The target is a PadR family transcriptional regulator from a Gemmatimonadota bacterium.

Target sequence: MAEPVELVPGTLDMLILKAVAGEALHGFGIARWIESVTGDRLSVEEGALYPALHRMEAKGWLASEWQRSNRGRRARFYRITEEGRRELAARRVRWEGSVWAVDRILDAGE

Starting binder sequence: DNLFSEDEYLYYMALFGRLFSLFRRTNDPRVRRRVRRLIRRAVRQARSRSQLEDIIDDGFAEADDEIYDFAKRLIRQ

Here is the predicted structure of the unmutated complex.
């Protein structure tokens, strides 16, 4: 049984950018992708997801368009922009630095 | 001409998110009836039916047919 994990504050945007880097997704598809990759250990609530999507679109990291879903319903799909790809790369570097710093502190002494 | 502010849009997104989630997680007819009642109230109170339709299509295009169709019918009345 895998233990759930809490979303690290400030990382949601990076996870969203990664989820849509391969192909455009409906917002539900983004949440499902994150859950699937983590074996359902990490979940993202809709109340956090959609404010982030709209903010990131306003920043130019995502773009969206209305398309028909597989069910034939109108749905909004979000894709990564070139600015979004640069932002993802920058956030990955910052994340790696943060992990290094925390681990360095936790290993210090003894 | 009745566009929601971003805050209003996100308010209804969160509200419908909670209501659709509750509907999905139970088979209790009393809870499902209460969810339908709350959706009807939200649709009556909203300044814009077309903006509610955008919210449903943005956030809930993959919801179960029963609650999706109910919400869309109310919005389109």
């Amino acid at each position: 049984m895998a233990e759930p994990v809490e979303l690290v504050p400030g990382t949601l945007d990076m996870l969203i950018l990664k989820a849509v880097a391969g192909e455009a997704l409906h917002g539900f598809g983004i949440a499902r992708w994150i859950e699937s990759v983590t074996g359902d250990r990490l979940s993202v609530e809709e109340g956090a997801l959609y404010p982030a999507l709209h903010r990131m679109e306003a920043k130019g990291w995502l773009a969206s368009e209305w398309q028909r879903s597989n069910r034939g319903r109108r749905a909004r799909f979000y894709r990564i922009t070139e600015e979004g790809r640069r932002e993802l790369a920058a956030r990955r570097v910052r994340w790696e630095g943060s992990v290094w710093a925390v681990d360095r502190i936790l290993d210090a002494g003894e | 001409d009745n566009l929601f502010s971003e805050d209003e849009y996100l308010y209804y997104m969160a509200l419908f998110g909670r209501l659709f989630s509750l509907f999905r997680r139970t088979n209790d007819p009393r809870v499902r009836r209460r969810v339908r009642r709350l959706i009807r109230r939200a649709v009556r109170q909203a300044r814009s039916r077309s903006q509610l339709e955008d919210i449903i299509d943005d956030g809930f295009a993959e919801a179960d047919d029963e609650i999706y169709d109910f919400a869309k019918r109310l919005i389109r009345q």

All structures and outcomes described here are computed predictions, and none has been checked by experiment.

The first step, F60M/E62N/Y68M, is predicted to destabilize the complex greatly relative to the starting design, which serves as the baseline. Beforehand, binder Y68 rests against target R73, while binder F60 and E62 only graze the target. The variant cannot be placed with confidence, so there are no new contacts to show which replacement does the harm.

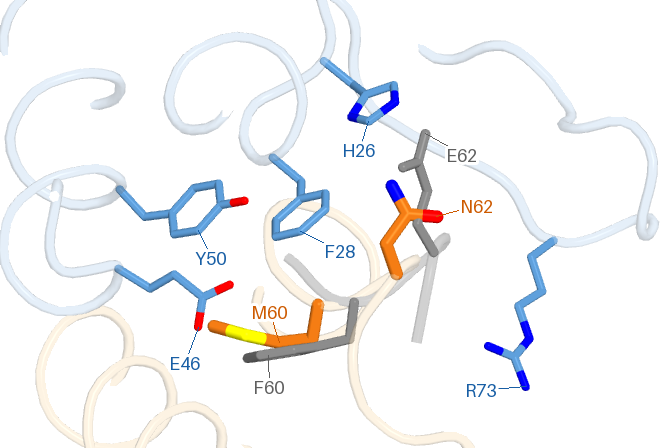
Binder E62N and F60M near target F28, E46 and R73, with old side chains in gray, new ones in orange and target residues in blue. The close-ups each come from a single predicted structure, whose polar contacts are dashed; the description keeps to bonds found in a majority of the models.

With Y9Q/G59R/F60Y, predicted affinity is far lower. Binder R59 forms a salt bridge to target E46, and binder Y60 settles against the same residue. However, binder positions 6 and 9 both let go of target H54, and binder D58 loses its bonds to target Y50 and R76. The new charge pair apparently cannot make up for these losses.

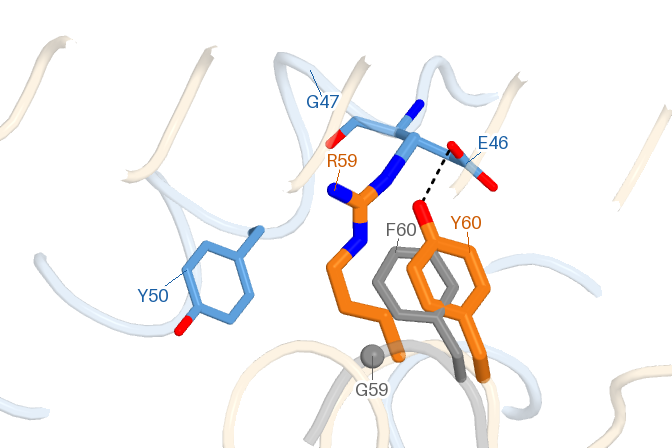
Binder G59R and F60Y beside target E46, G47 and Y50.

The D58S/G59K/A63V variant is predicted to bind much worse. In the baseline, binder D58 pairs with target R76 and hydrogen-bonds to target Y78, while the backbone of binder A63 bonds to target R71 and R73. No reliable arrangement emerges for the variant, leaving the cause open.

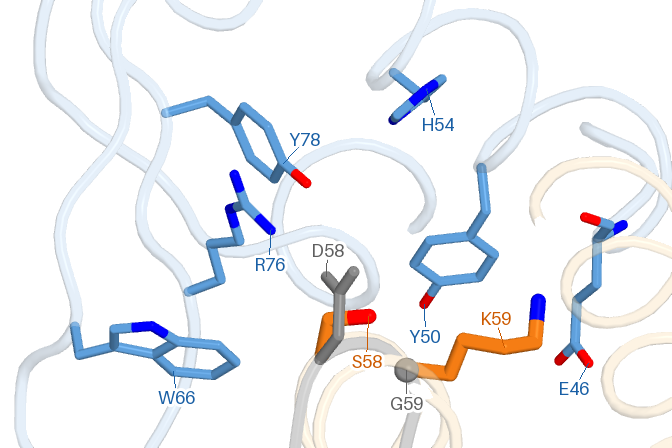
Binder D58S and G59K with target Y50, W66, R76 and Y78.

E6F/Y9F/A63L lowers predicted affinity. Binder position 6 trades its hydrogen bond to target H54 for contact with target R55, and binder D58 slips off target W66. Binder F9 and L63 preserve their predecessors' interactions, which makes position 6 a plausible source of the loss, although it is not tested alone.

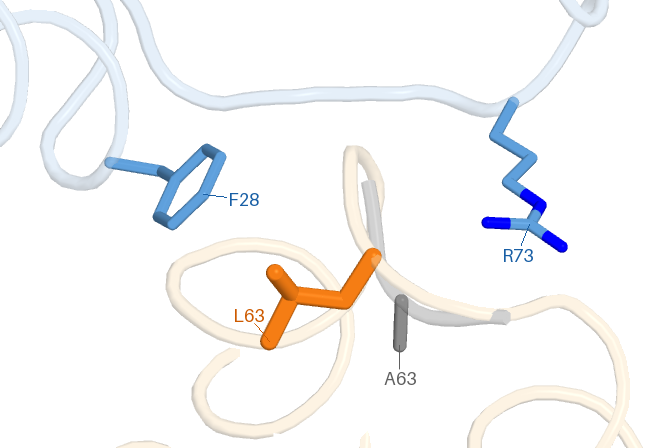
Binder A63L near target F28 and R73.

A large destabilization is predicted for L10W/M13Y/D58S. Binder S58 retains only contact with target W66 out of the aspartate's broad network. On binder helix 1, the larger W10 and Y13 both meet target Y50, but position 10 leaves target P51 and binder Y9 shifts from target H54 to Y50. The added bulk may change how this helix sits.

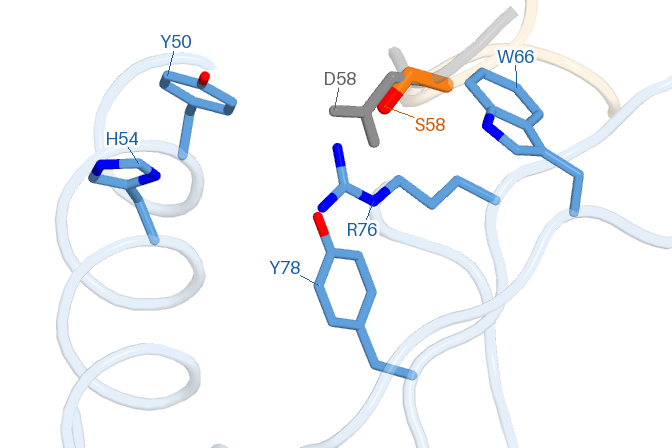
Binder D58S among target Y50, W66, R76 and Y78.

G17A/G59I/A61S is predicted to stabilize the complex greatly, and all three replacements enter the baseline. Where the two glycines scarcely reach the target, binder A17 on helix 1 now lies against target E46 and Y50, and binder I59 on helix 3 also meets that tyrosine. Binder S61 keeps the alanine's backbone hydrogen bond to target R73 and its contact with target A75.

Elsewhere, binder L10 and M13 gain contact with target H54, and binder F20 with target F28, although binder D58 gives up its salt bridge to target R76 and its backbone bond to target Y50. Filling the space around the Y50 ring with nonpolar side chains is a likely source of the gain, but no replacement can be credited separately.

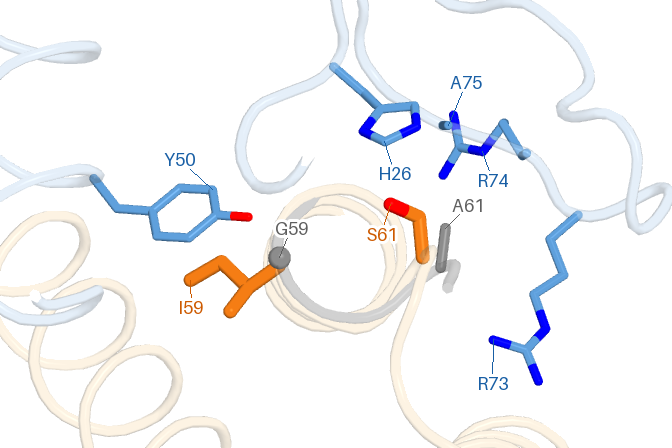
Binder A61S and G59I with target Y50, R73 and A75.

Against this new baseline, M13Y/S61G/L74V is predicted to bind far worse. Binder Y13 stays against target Y50 and H54 and adds a hydrogen bond to target Y78. Binder G61 keeps its backbone bond but has no side chain to meet target A75, and glycine may also loosen the loop. Binder position 74 makes no lasting target contact in either form.

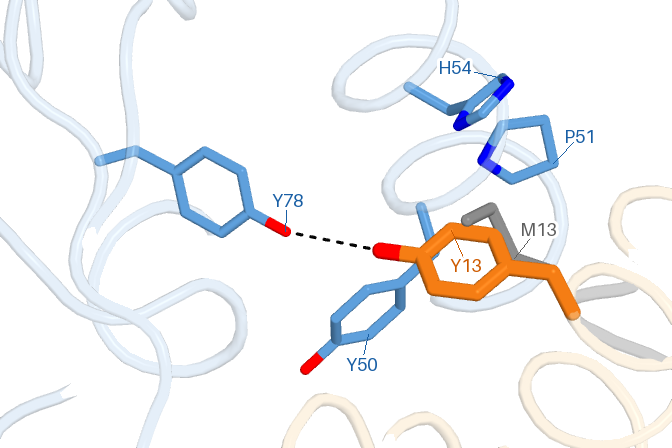
Binder M13Y beside target Y50, H54 and Y78.

Predicted affinity falls steeply with F20Y/S21N/S61D. Target E46 loses both its contact with the ring at binder position 20 and its hydrogen bond from binder position 21. Binder D61 reaches target H26 but drops the backbone bond to target R73, and binder E62 no longer pairs with target R71. Both helix 1 and the loop therefore seem less well anchored.

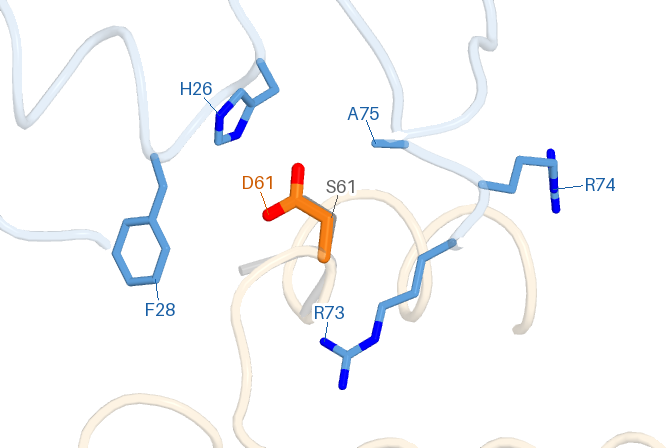
Binder S61D near target H26, R73 and A75.

D58L/I59L/S61W is predicted to be strongly destabilizing. In the baseline, these binder positions engage target Y50, R73, A75, R76 and Y78, whereas the variant has no dependable binding geometry. Tryptophan may be too large for the space beside target A75, but no contacts are available to confirm this.

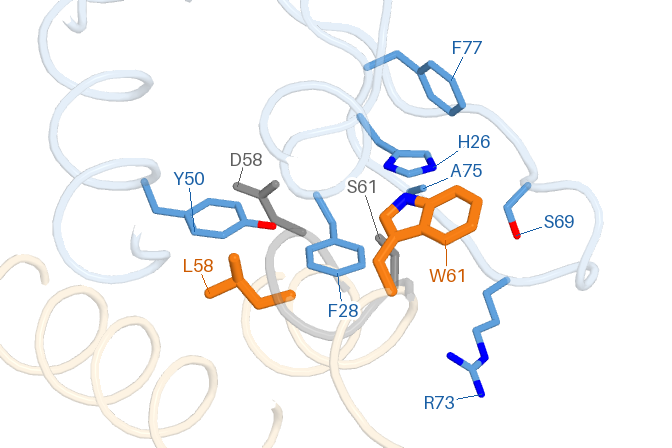
Binder S61W and D58L, overlaid on the baseline's pose, with target Y50, R73 and A75.

For F20Y/D64N/Y68F, predicted affinity is lower. Binder Y20 only brushes target F28 and E46, where phenylalanine sits snugly, suggesting that the added hydroxyl fits poorly. Binder F68 still meets target R73, and binder position 64 stays peripheral. Helix 3 also loses contacts with target Y50, W66 and Y78, which new hydrogen bonds elsewhere do not appear to offset.

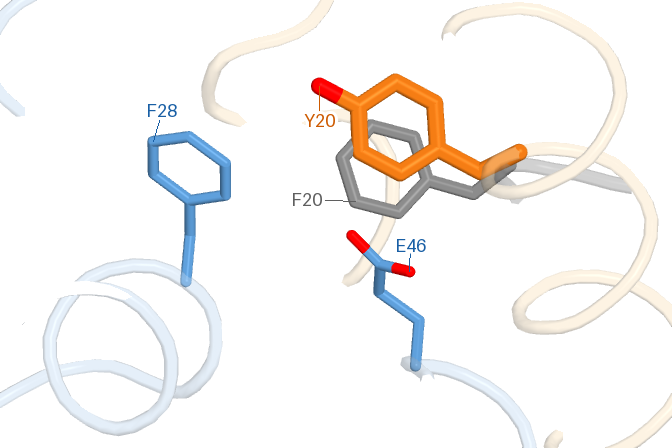
Binder F20Y beside target F28 and E46.

The step Y9W/L10E/D57G gives a design predicted to bind worse. Removing the binder D57 side chain costs a salt bridge to target R74 and close contact with target W66. Binder W9 stays on target H54 but lacks the tyrosine's hydrogen bond to target R76, while binder E10 leaves H54 to pair with target R55. That new pair seems insufficient compensation.

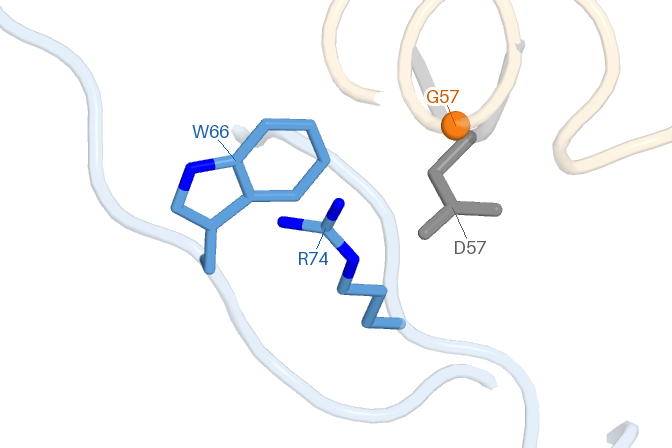
Binder D57G with target W66 and R74.

Y9E/L10V/Y68H is predicted to destabilize the complex. Binder E9 still touches target H54 but makes no bond to target R76. The shorter binder V10 hardly reaches the histidine, and binder E6 loses its hydrogen bond to it, so a looser hold on H54 may contribute. Binder H68 remains against target R73, though the backbone of binder A63 releases target R71.

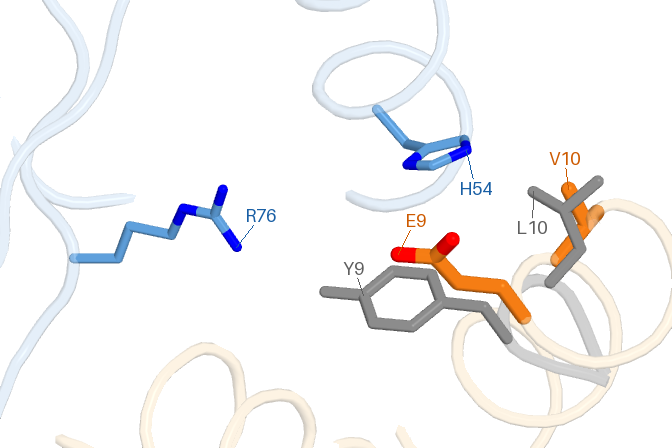
Binder Y9E and L10V near target H54 and R76.

With L52V/S61G/E62D, the design is predicted to bind much worse. Binder G61 again loses target A75, and the shorter binder D62 keeps target H26 but reaches neither F28 nor R71. Binder F20 also comes away from target F28 and E46. Binder position 52 has no consistent target contact, so any effect there is probably indirect.

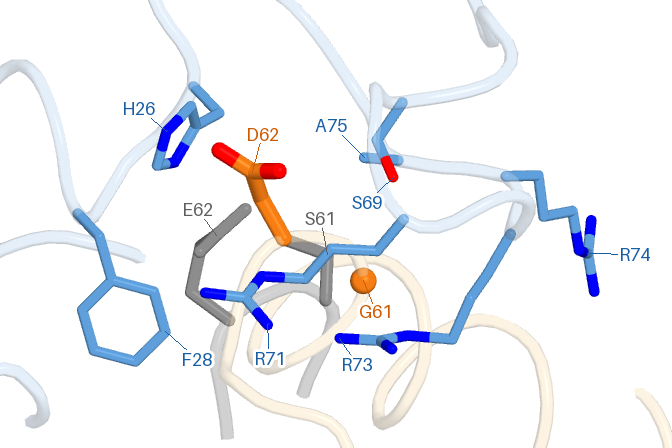
Binder E62D and S61G among target H26, F28, R71 and A75.

D58L/E62N/D64S leaves predicted affinity about the same, and the baseline stands. Binder L58 lies against target Y50, R76 and Y78, replacing the hydrogen bond to Y78 with nonpolar contact. Binder N62 gives up the salt bridge to target R71 but hydrogen-bonds to target H26 and stays against F28, while binder S64 remains at the margin. None of the three acidic side chains appears essential in this combination.

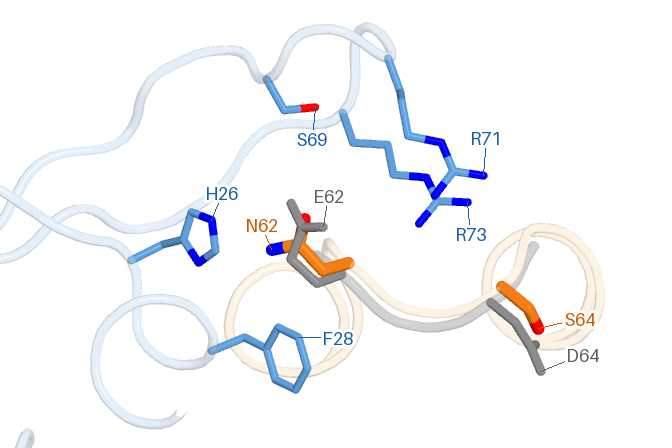
Binder E62N and D64S with target H26, F28, R71 and R73.

Y9K/D57E/E62Q brings a large drop in predicted affinity. Binder K9 abandons target H54 and R76, perhaps because a positive charge is unwelcome near the arginine. Binder E57 and Q62 remain at the interface but lose their salt bridges to target R74 and R71, respectively, and the backbones of binder F60 and A63 lose bonds to target R73 and R71. At position 57, keeping the charge is not enough to keep the pairing.

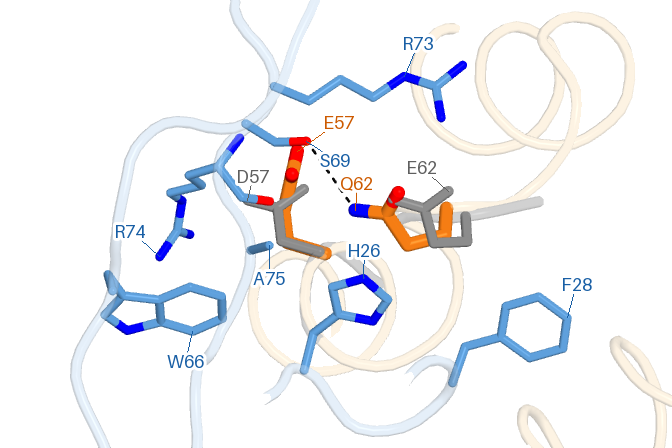
Binder E62Q and D57E near target H26, F28, W66 and R74.

The complex with E6T/S21H/D58F is predicted to be far less stable. Binder T6 loses the hydrogen bond to target H54, but binder H21 preserves the one to target E46, and binder F58 touches target Y50, L53, R76 and Y78. These contacts do not readily explain so large a loss.

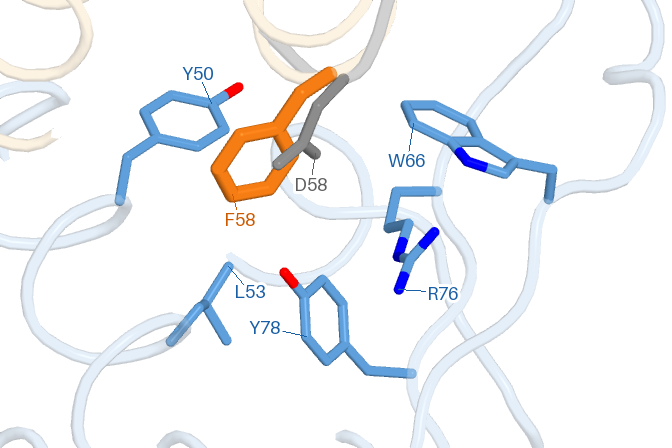
Binder D58F among target Y50, L53, R76 and Y78.

For M13L/D58S/D64N, predicted affinity is higher, and all three replacements are carried into the baseline. Binder L13 meets target Y50 and H54 just as methionine does, binder S58 keeps only contact with target R76, and binder N64 merely skims target R73. Binder E62 also loses its salt bridge to target R71, so the contacts do not account for the gain. Leucine's lower flexibility or the removal of a partly buried charge at 58 might help, but D58S and D64N each appear in earlier losing steps, so context probably matters.

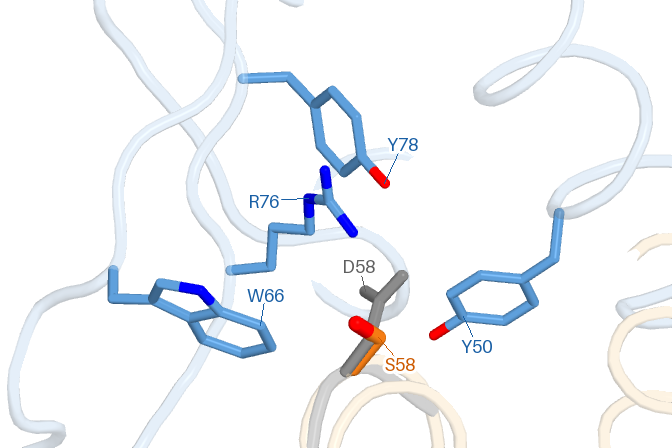
Binder D58S beside target Y50, W66, R76 and Y78.

E62Q/N64S/Y68K is predicted to bind far worse than the updated baseline. Before the change, binder E62 rests on target H26 and F28, and binder Y68 on target R73; afterward the binder's position is uncertain. Lysine at 68 could repel the arginine, though this step cannot separate that from the other replacements.

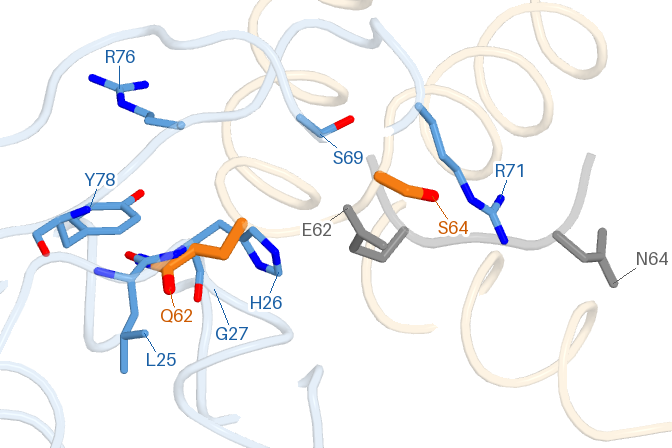
Binder E62Q and N64S, overlaid on the baseline's pose, near target H26, S69 and R71.

The best design overall carries M13L/G17A/D58S/G59I/A61S/D64N. It is predicted to bind far better than the starting design, and its interface is modelled with confidence.

Final binder sequence: DNLFSEDEYLYYLALFARLFSLFRRTNDPRVRRRVRRLIRRAVRQARSRSQLEDIIDSIFSEANDEIYDFAKRLIRQ

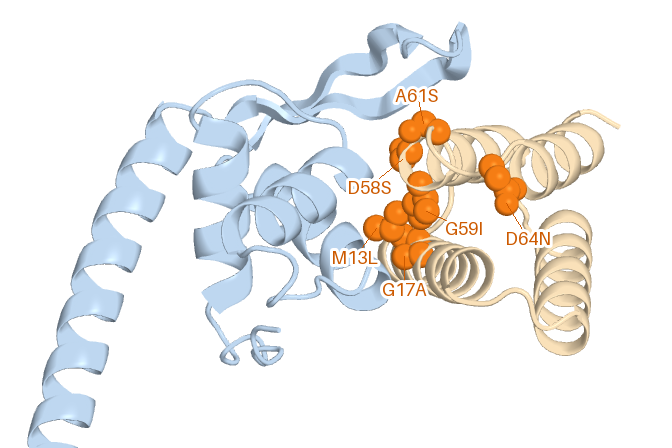
The whole final complex, with the target in pale blue, the binder in pale orange and side chains that differ from the start as orange spheres.

The predictions favor compact nonpolar side chains around target Y50, supplied here by binder L13, A17 and I59. Along helix 1, they favor keeping binder E6, Y9 and L10 against target H54, and an unsubstituted phenyl ring at binder 20 against target F28. The acidic target residues E45 and E46 are met by hydrogen bonds from binder S21 and salt bridges from binder R24 and R25.

On the target's arginine-rich strand and loop, the favored arrangement pairs binder D54 and D57 with target R74, beside W66, and binder D65 with target R71 and R73. The backbone at binder 61 and 63 bonds to target R73, with a small side chain at 61 touching target A75 and binder Y68 lying against the arginine. Binder 58 and 64 can do without their charges in some combinations, and binder 62 accepts glutamate or, in one setting, asparagine against target H26 and F28.

Because every step combines replacements, the cautions are inferences. The predictions argue against tyrosine at binder 13 or 20, a positive charge at 59, glycine, aspartate or tryptophan at 61, and replacing Y9, D57 or Y68. They also disfavor gaining a new salt bridge at the expense of the binder's hold on target H54.